# Designing a nanobody against thioredoxin domain-containing protein 17

The target, thioredoxin domain-containing protein 17: MARYEEVSVSGFEEFHRAVEQHNGKTIFAYFTGSKDAGGKSWCPDCVQAEPVVREGLKHISEGCVFIYCQVGEKPYWKDPNNDFRKNLKVTAVPTLLKYGTPQKLVESECLQANLVEMLFSED

The starting nanobody, numbered sequentially along its chain: EVQLVESGGGVVQPGGSLRLSCVASRISISDAVMAWYRQTPGNQRDWLATIFPNRKNLYADSVKGRFTVSRDNAKNTVYLQMNSLRPEDTALYYCRDFLLGYWGQGTLVTVSS

This is the structural model for those sequences.
Amino acid sequence: MARYEEVSVSGFEEFHRAVEQHNGKTIFAYFTGSKDAGGKSWCPDCVQAEPVVREGLKHISEGCVFIYCQVGEKPYWKDPNNDFRKNLKVTAVPTLLKYGTPQKLVESECLQANLVEMLFSED
Amino acid sequence: EVQLVESGGGVVQPGGSLRLSCVASRISISDAVMAWYRQTPGNQRDWLATIFPNRKNLYADSVKGRFTVSRDNAKNTVYLQMNSLRPEDTALYYCRDFLLGYWGQGTLVTVSS
Repeated sequence: MARYEEVSVSGFEEFHRAVEQHNGKTIFAYFTGSKDAGGKSWCPDCVQAEPVVREGLKHISEGCVFIYCQVGEKPYWKDPNNDFRKNLKVTAVPTLLKYGTPQKLVESECLQANLVEMLFSED
Repeated sequence: EVQLVESGGGVVQPGGSLRLSCVASRISISDAVMAWYRQTPGNQRDWLATIFPNRKNLYADSVKGRFTVSRDNAKNTVYLQMNSLRPEDTALYYCRDFLLGYWGQGTLVTVSS
């Protein structure tokens, strides 16, 4: 029930702009496989983790920003030289992280409600 | 630890130009993602531009077409070329390493007639 701002972005450029437009705030980011026109994601693990992450948002601190980032289509994501891998060192989806810190949860860690709660609650 | 030192600020008339410098130590800027920001009193720092080692640079809409970011790897320095300056560009300007988040002390730019 803390007031937080949610920003939905697609692709690295939109992600970078969103992060920079909220400079000075605490930012959490969820990286997920992109959805097609019918709303279907190419990343089943991301779909499975999303409700766990959404429940964990109830523990987020006042004034934080949550960025929901679709990383692009599967071929782009599999390219080892994509912008997320090279410039953010985000190499797995799903990934939930506290931006600008080493704190992150990858893949099956995003399914563990206690870990997600801890990430959103830590100062 | 990483240190960033900005310089090149000063007083300039509207329509004028300045080039700011950001000298880095303990980080190689050739592999770094570096960014420029500005701050007016009582406000948060506004992002202006980011230079990447491996893709096209990005600019805030407010400065696109007027500001250009570049680097000189031999001097371990990032530049911000500011053209067509306006009074609203008056601010303290900072550079920052994108991943590590270090800030410099800033360099003051004043645009007034």

All structures and binding outcomes here are predictions, and none has been checked by experiment.

## CDR2 and CDR3 at the target's helices

Does N54K leave the nanobody's predicted affinity intact? No, it drops sharply. In CDR2, N54 hydrogen-bonds to the target's N87 and rests against its K86. Lysine loses that bond and only grazes K86, so the short, neutral amide probably suits this spot better.

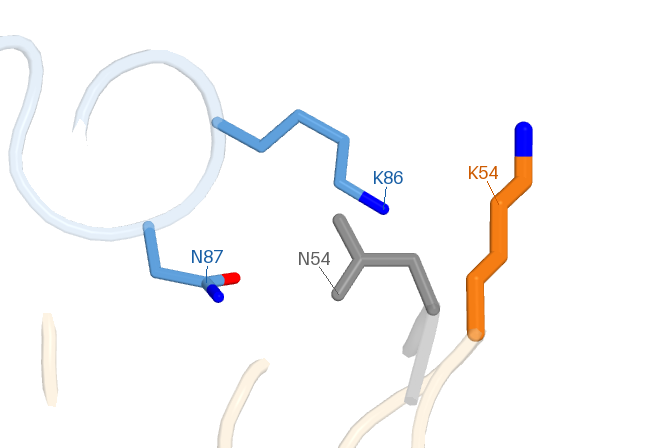
N54K beside target residues K86 and N87, with the old side chain in gray, the new one in orange and the target's residues in blue. Throughout, dashed lines are the polar contacts of just the one model drawn; only those that persist from model to model count as bonds in the text.

Is predicted binding lost with F98W? No, it improves, and this variant becomes the running best. In CDR3, F98 sits against the target's H16, L88 and Y99. Tryptophan keeps those contacts, reaches F12 and adds hydrogen bonds to the target's E20 and Y99. Its larger ring, with an NH that phenylalanine lacks, seems well matched to a site that is both greasy and polar.

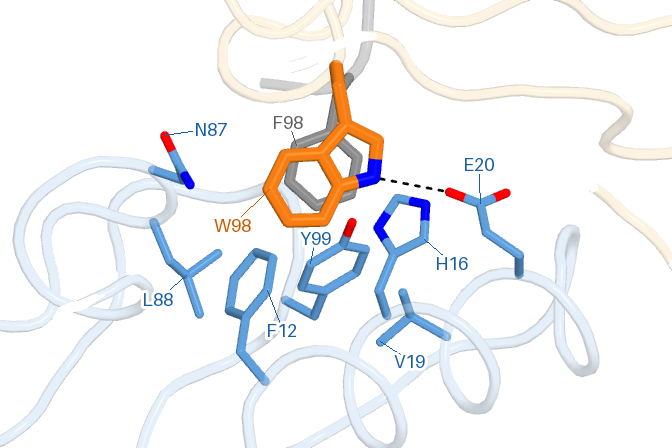
F98W among target residues F12, H16, V19, E20, N87, L88 and Y99.

Does L99M make the modelled association less stable? Yes, it does. The binder's L99, in CDR3, lies against the target's L88 and K89. Methionine touches both and adds N87, but neighboring W98 loses contact with F12. Branched leucine may hold the loop in place better than a flexible chain does.

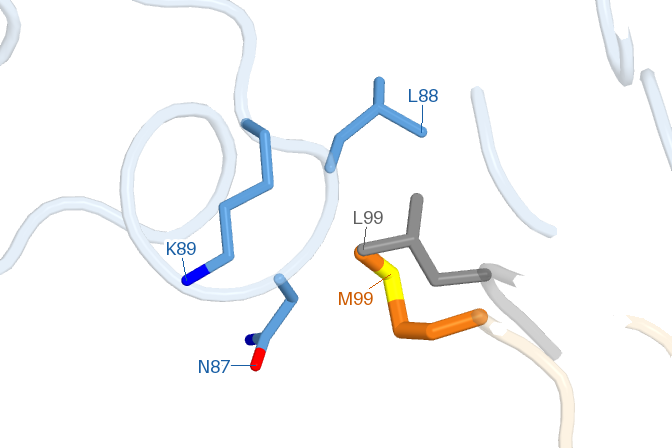
L99M next to target residues N87, L88 and K89.

Is T50Q+W98F bad news for predicted binding? Yes, it suffers badly, and the model cannot place the nanobody with confidence. T50, in CDR2, normally nestles against the target's H16 and hydrogen-bonds to it. Because W98F undoes the earlier gain, this variant is simply the starting design with Q50, which suggests that glutamine is too long for the space.

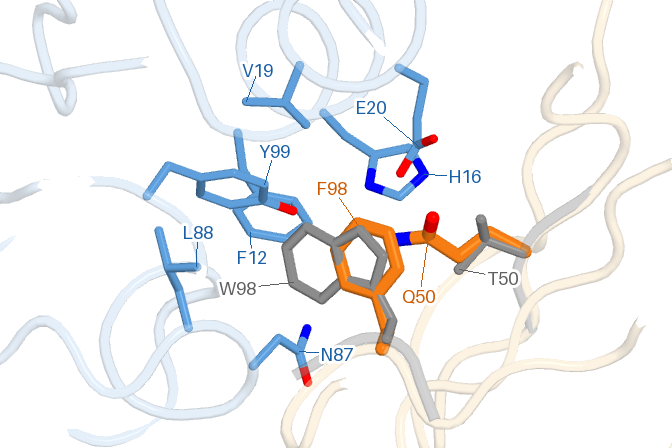
T50Q+W98F laid onto the earlier design's pose, with target residues F12, H16, V19, E20, N87, L88 and Y99.

Does computed affinity survive R55H+W98A? No, it falls steeply. R55, in CDR2, leans on the target's F12 and forms salt bridges with E13 and D83. Histidine keeps F12 and hydrogen-bonds to D83, but the salt bridges go. Alanine at 98 merely brushes the target's Y99 and G100, vacating the space the ring filled. Either loss could account for the fall.

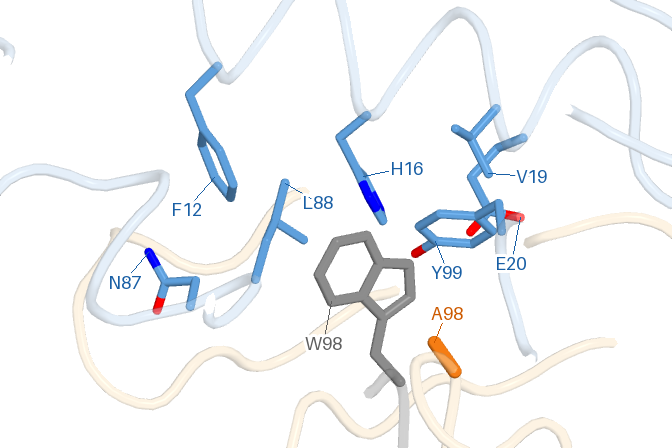
W98A with target residues F12, H16, V19, E20, N87, L88 and Y99.

Is binding lost in the model with R55G+L58R? Yes, it declines a great deal. Glycine at 55 makes no lasting contact, and N54 loses its bond to the target's N87. Farther along CDR2, L58 lies on the target's E13 and H16; arginine keeps H16 and forms a salt bridge with E13. Removing R55 looks like the costlier change, though this pair cannot separate them.

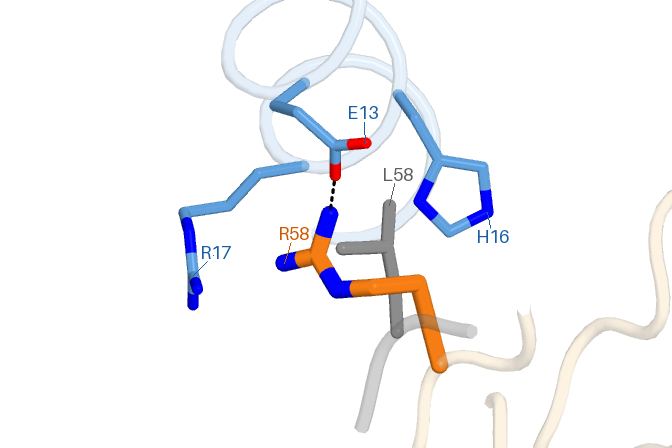
L58R beside target residues E13, H16 and R17.

Does P53L+N54R make the predicted association less stable? No, stability is about the same, and the running best stays as it is. In CDR2, P53 hardly reaches the target's N87, whereas L53 makes a backbone hydrogen bond to it. R54 gives up asparagine's bond to N87 and lies against the target's K86, positive charge beside positive charge. The gain at one position may offset the loss at the other.

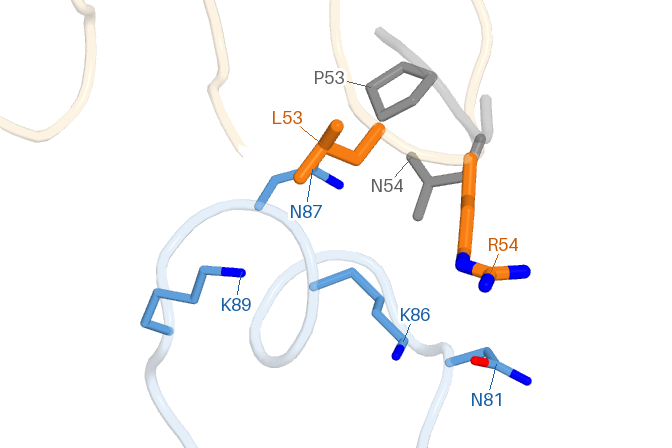
P53L+N54R near target residues N81, K86, N87 and K89.

Does W98S+L99F spell trouble for predicted binding? Yes, serious trouble. Serine gives up tryptophan's broad contact and only skims the target's E20. Phenylalanine at 99 leaves the target's L88 and K89 without settling anywhere else. With both CDR3 positions disengaged, the nanobody probably loses much of its hydrophobic grip.

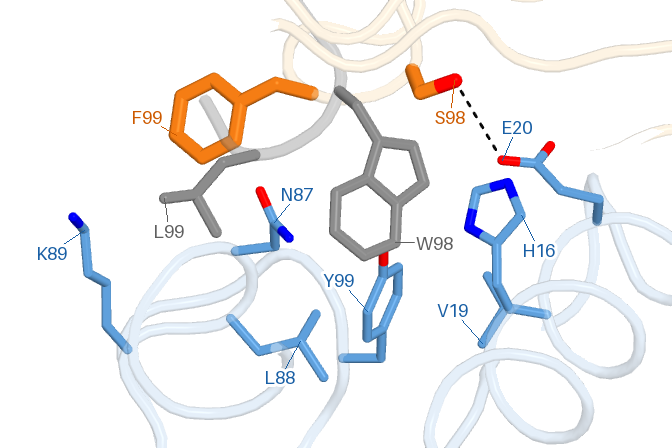
W98S+L99F with target residues H16, V19, E20, N87, L88, K89 and Y99.

## CDR2 around the target's D83 and N87

Does N54Y leave the expected affinity intact? No, it drops. Tyrosine rests against the target's K86 but loses the hydrogen bond to N87. Lysine and arginine lose that bond too, and since tyrosine is uncharged, the missing bond is a likelier common cost than charge alone.

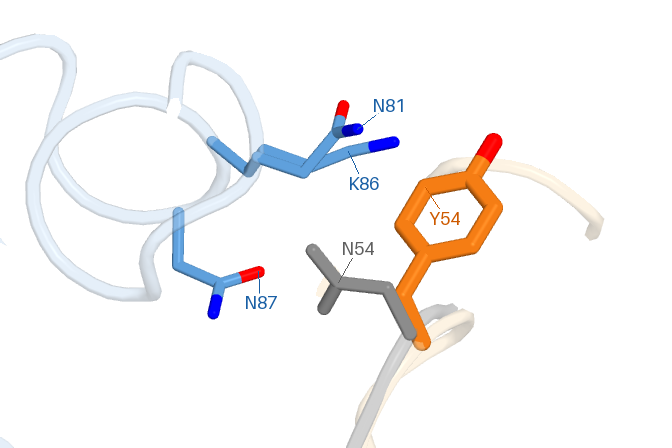
N54Y near target residues N81, K86 and N87.

Is predicted binding lost with N54K+R55G? Yes, it declines severely, and no reliable pose emerges. The pair removes both the amide that bonds to the target's N87 and the arginine that spans F12, E13 and D83. N54K is already damaging alone, so the share due to R55G is unclear here.

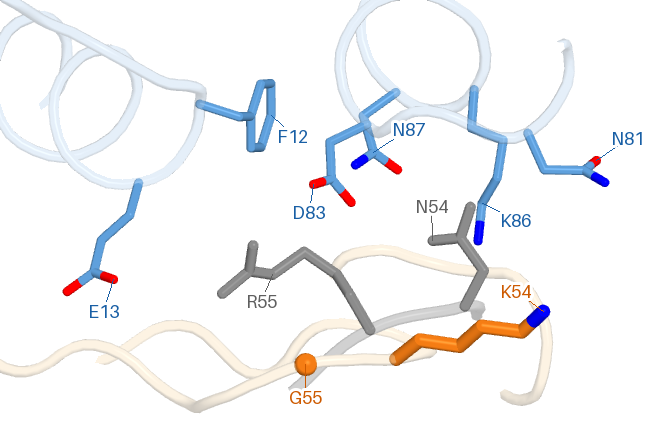
N54K+R55G with target residues F12, E13, N81, D83, K86 and N87.

Does R55G on its own make the modelled association less stable? Yes, far less, and again the nanobody finds no dependable position. This isolates R55 as an anchor. Arginine likely fits because its hydrocarbon stem can lie on the target's F12 while its charged tip pairs with E13 and D83. Glycine offers neither and may also loosen the loop.

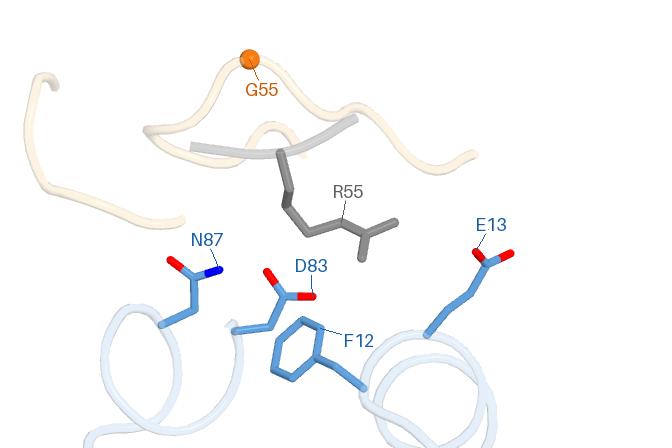
R55G laid onto the earlier design's pose, with target residues F12, E13, D83 and N87.

## CDR1 and the face over the target's H16

Is V33T bad news for computed binding? Yes, it suffers. V33, in CDR1, presses against the target's N87. Threonine has nearly the same shape, with a hydroxyl in place of a methyl, yet it scarcely touches N87. Although the target residue is polar, this contact seems to depend on a snug nonpolar fit.

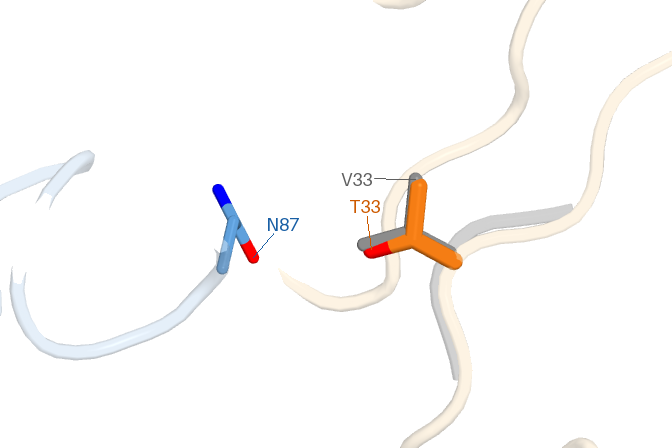
V33T beside target residue N87.

Does predicted affinity hold up with V33I+T50S? No, it drops a long way. I33 still touches the target's N87, and S50 keeps both its contact and its hydrogen bond with H16. The losses appear nearby: F52 leaves N87, W98 loses a hydrogen bond to the target's Y99, and the binder's L99 leaves L88. These small size changes may shift how the nanobody sits, but the contacts don't reveal which is responsible.

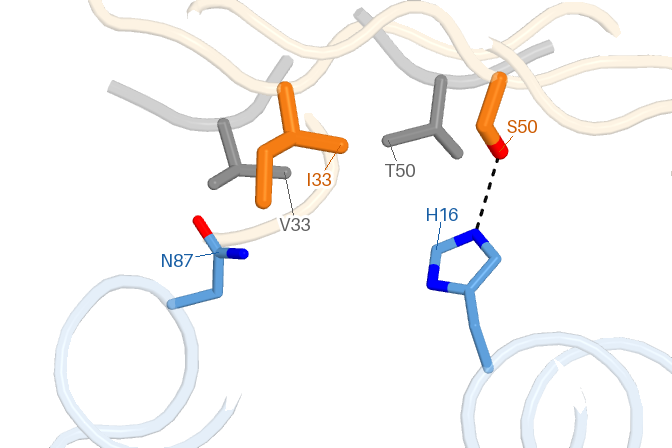
V33I+T50S with target residues H16 and N87.

Is binding lost in the prediction with L58Y+W98F? Yes, it declines heavily, leaving no trustworthy pose. W98F gives back tryptophan's hydrogen bonds to the target's E20 and Y99, so this is the starting design with Y58. Since that design does dock, a bulky ring probably fits poorly where leucine lies on the target's E13 and H16.

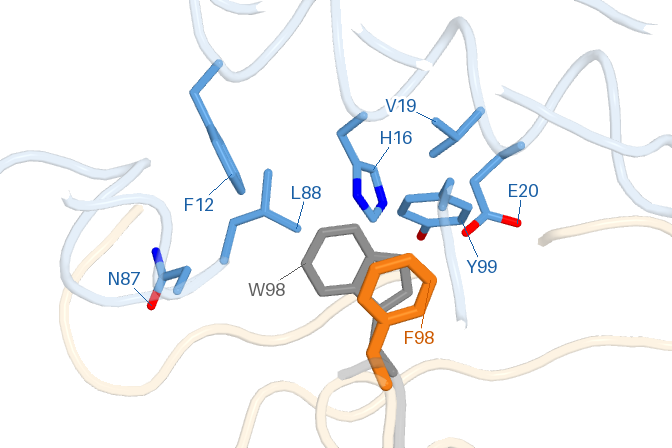
W98F laid onto the earlier design's pose, with target residues F12, H16, V19, E20, N87, L88 and Y99.

Does P53I+L58R make the computed association less stable? No, it becomes more stable, and this variant takes over as the running best, with W98 retained. I53 makes a backbone hydrogen bond to the target's N87, as L53 does, perhaps because replacing proline frees the backbone. R58 keeps leucine's contacts with the target's E13 and H16 and adds a salt bridge to E13, this time with R55 still present.

Nearby, the binder's D31 and N54 gain hydrogen bonds to the target's K89 and N81, respectively, while its Y59 loses one to R17. Neither mutation is tested alone, so the credit belongs to the pair.

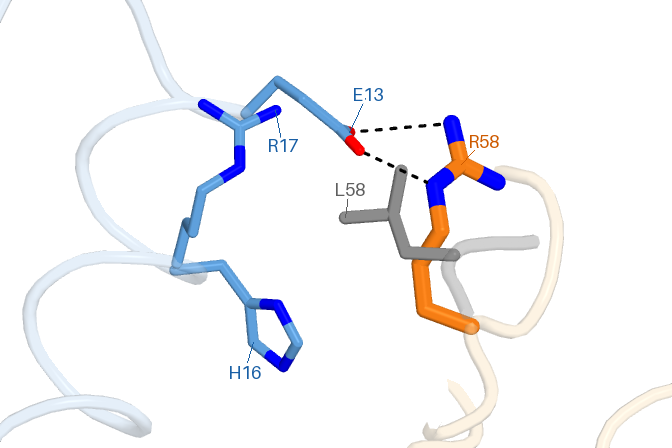
L58R alongside target residues E13, H16 and R17.

## CDR3 at the target's loop around P102

Does L100E hurt predicted binding? Yes, it suffers. The binder's L100 rests on the target's P102, whereas glutamate just brushes G100. The binder's L99 also loses its backbone hydrogen bond with the target's G100, and D31 loses its own with K89. A charged side chain is probably a poor partner for proline's nonpolar ring.

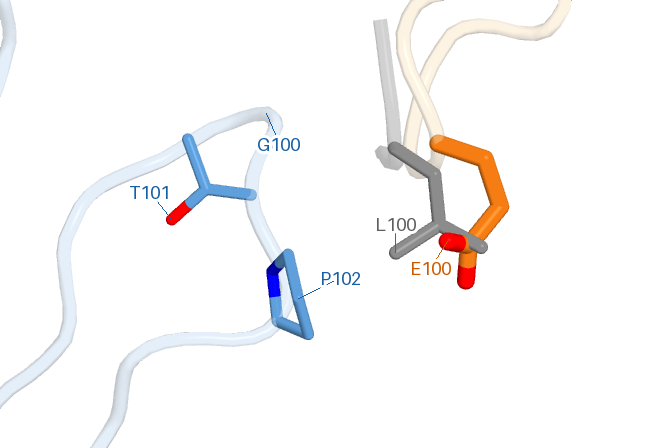
L100E near target residues G100, T101 and P102.

## What this target wants from a binder

The best design overall carries P53I+L58R+F98W. It has a confidently modelled interface and is predicted to bind far better than the starting nanobody.

Its sequence: EVQLVESGGGVVQPGGSLRLSCVASRISISDAVMAWYRQTPGNQRDWLATIFINRKNRYADSVKGRFTVSRDNAKNTVYLQMNSLRPEDTALYYCRDWLLGYWGQGTLVTVSS

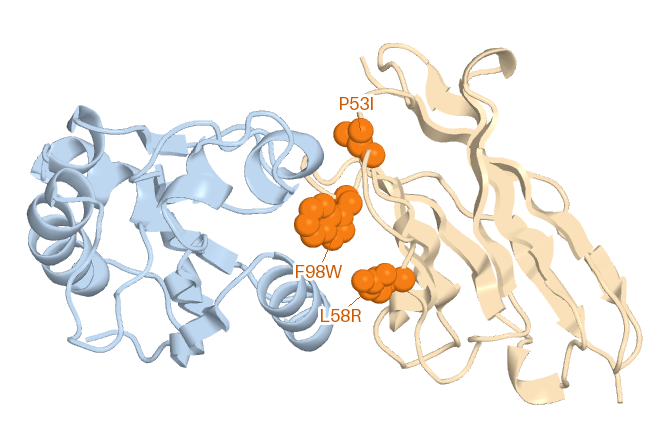
The whole final complex, with the target in pale blue, the binder in pale orange and the side chains that differ from the start as orange spheres.

The predictions favor two anchors on the binder. One is tryptophan at 98, which lies against the target's F12, F15, H16, L88 and Y99 and hydrogen-bonds to E20 and Y99. The other is arginine at 55, which covers the target's F12 and pairs with its acidic E13 and D83.

Around these, they favor a close fit: valine at 33 and asparagine at 54 against the target's N87, threonine at 50 against H16, and leucines at 99 and 100 against L88, K89 and P102. Isoleucine at 53 and arginine at 58 are favored together, adding a backbone bond to N87 and a salt bridge to E13.

The predictions argue against shrinking either anchor, putting glutamine at 50 or tyrosine at 58, giving up the amide at 54 with nothing to compensate, or making 33 or 100 polar. Even conservative swaps such as V33T and L99M weaken modelled binding, so shape appears to matter here as much as chemical class.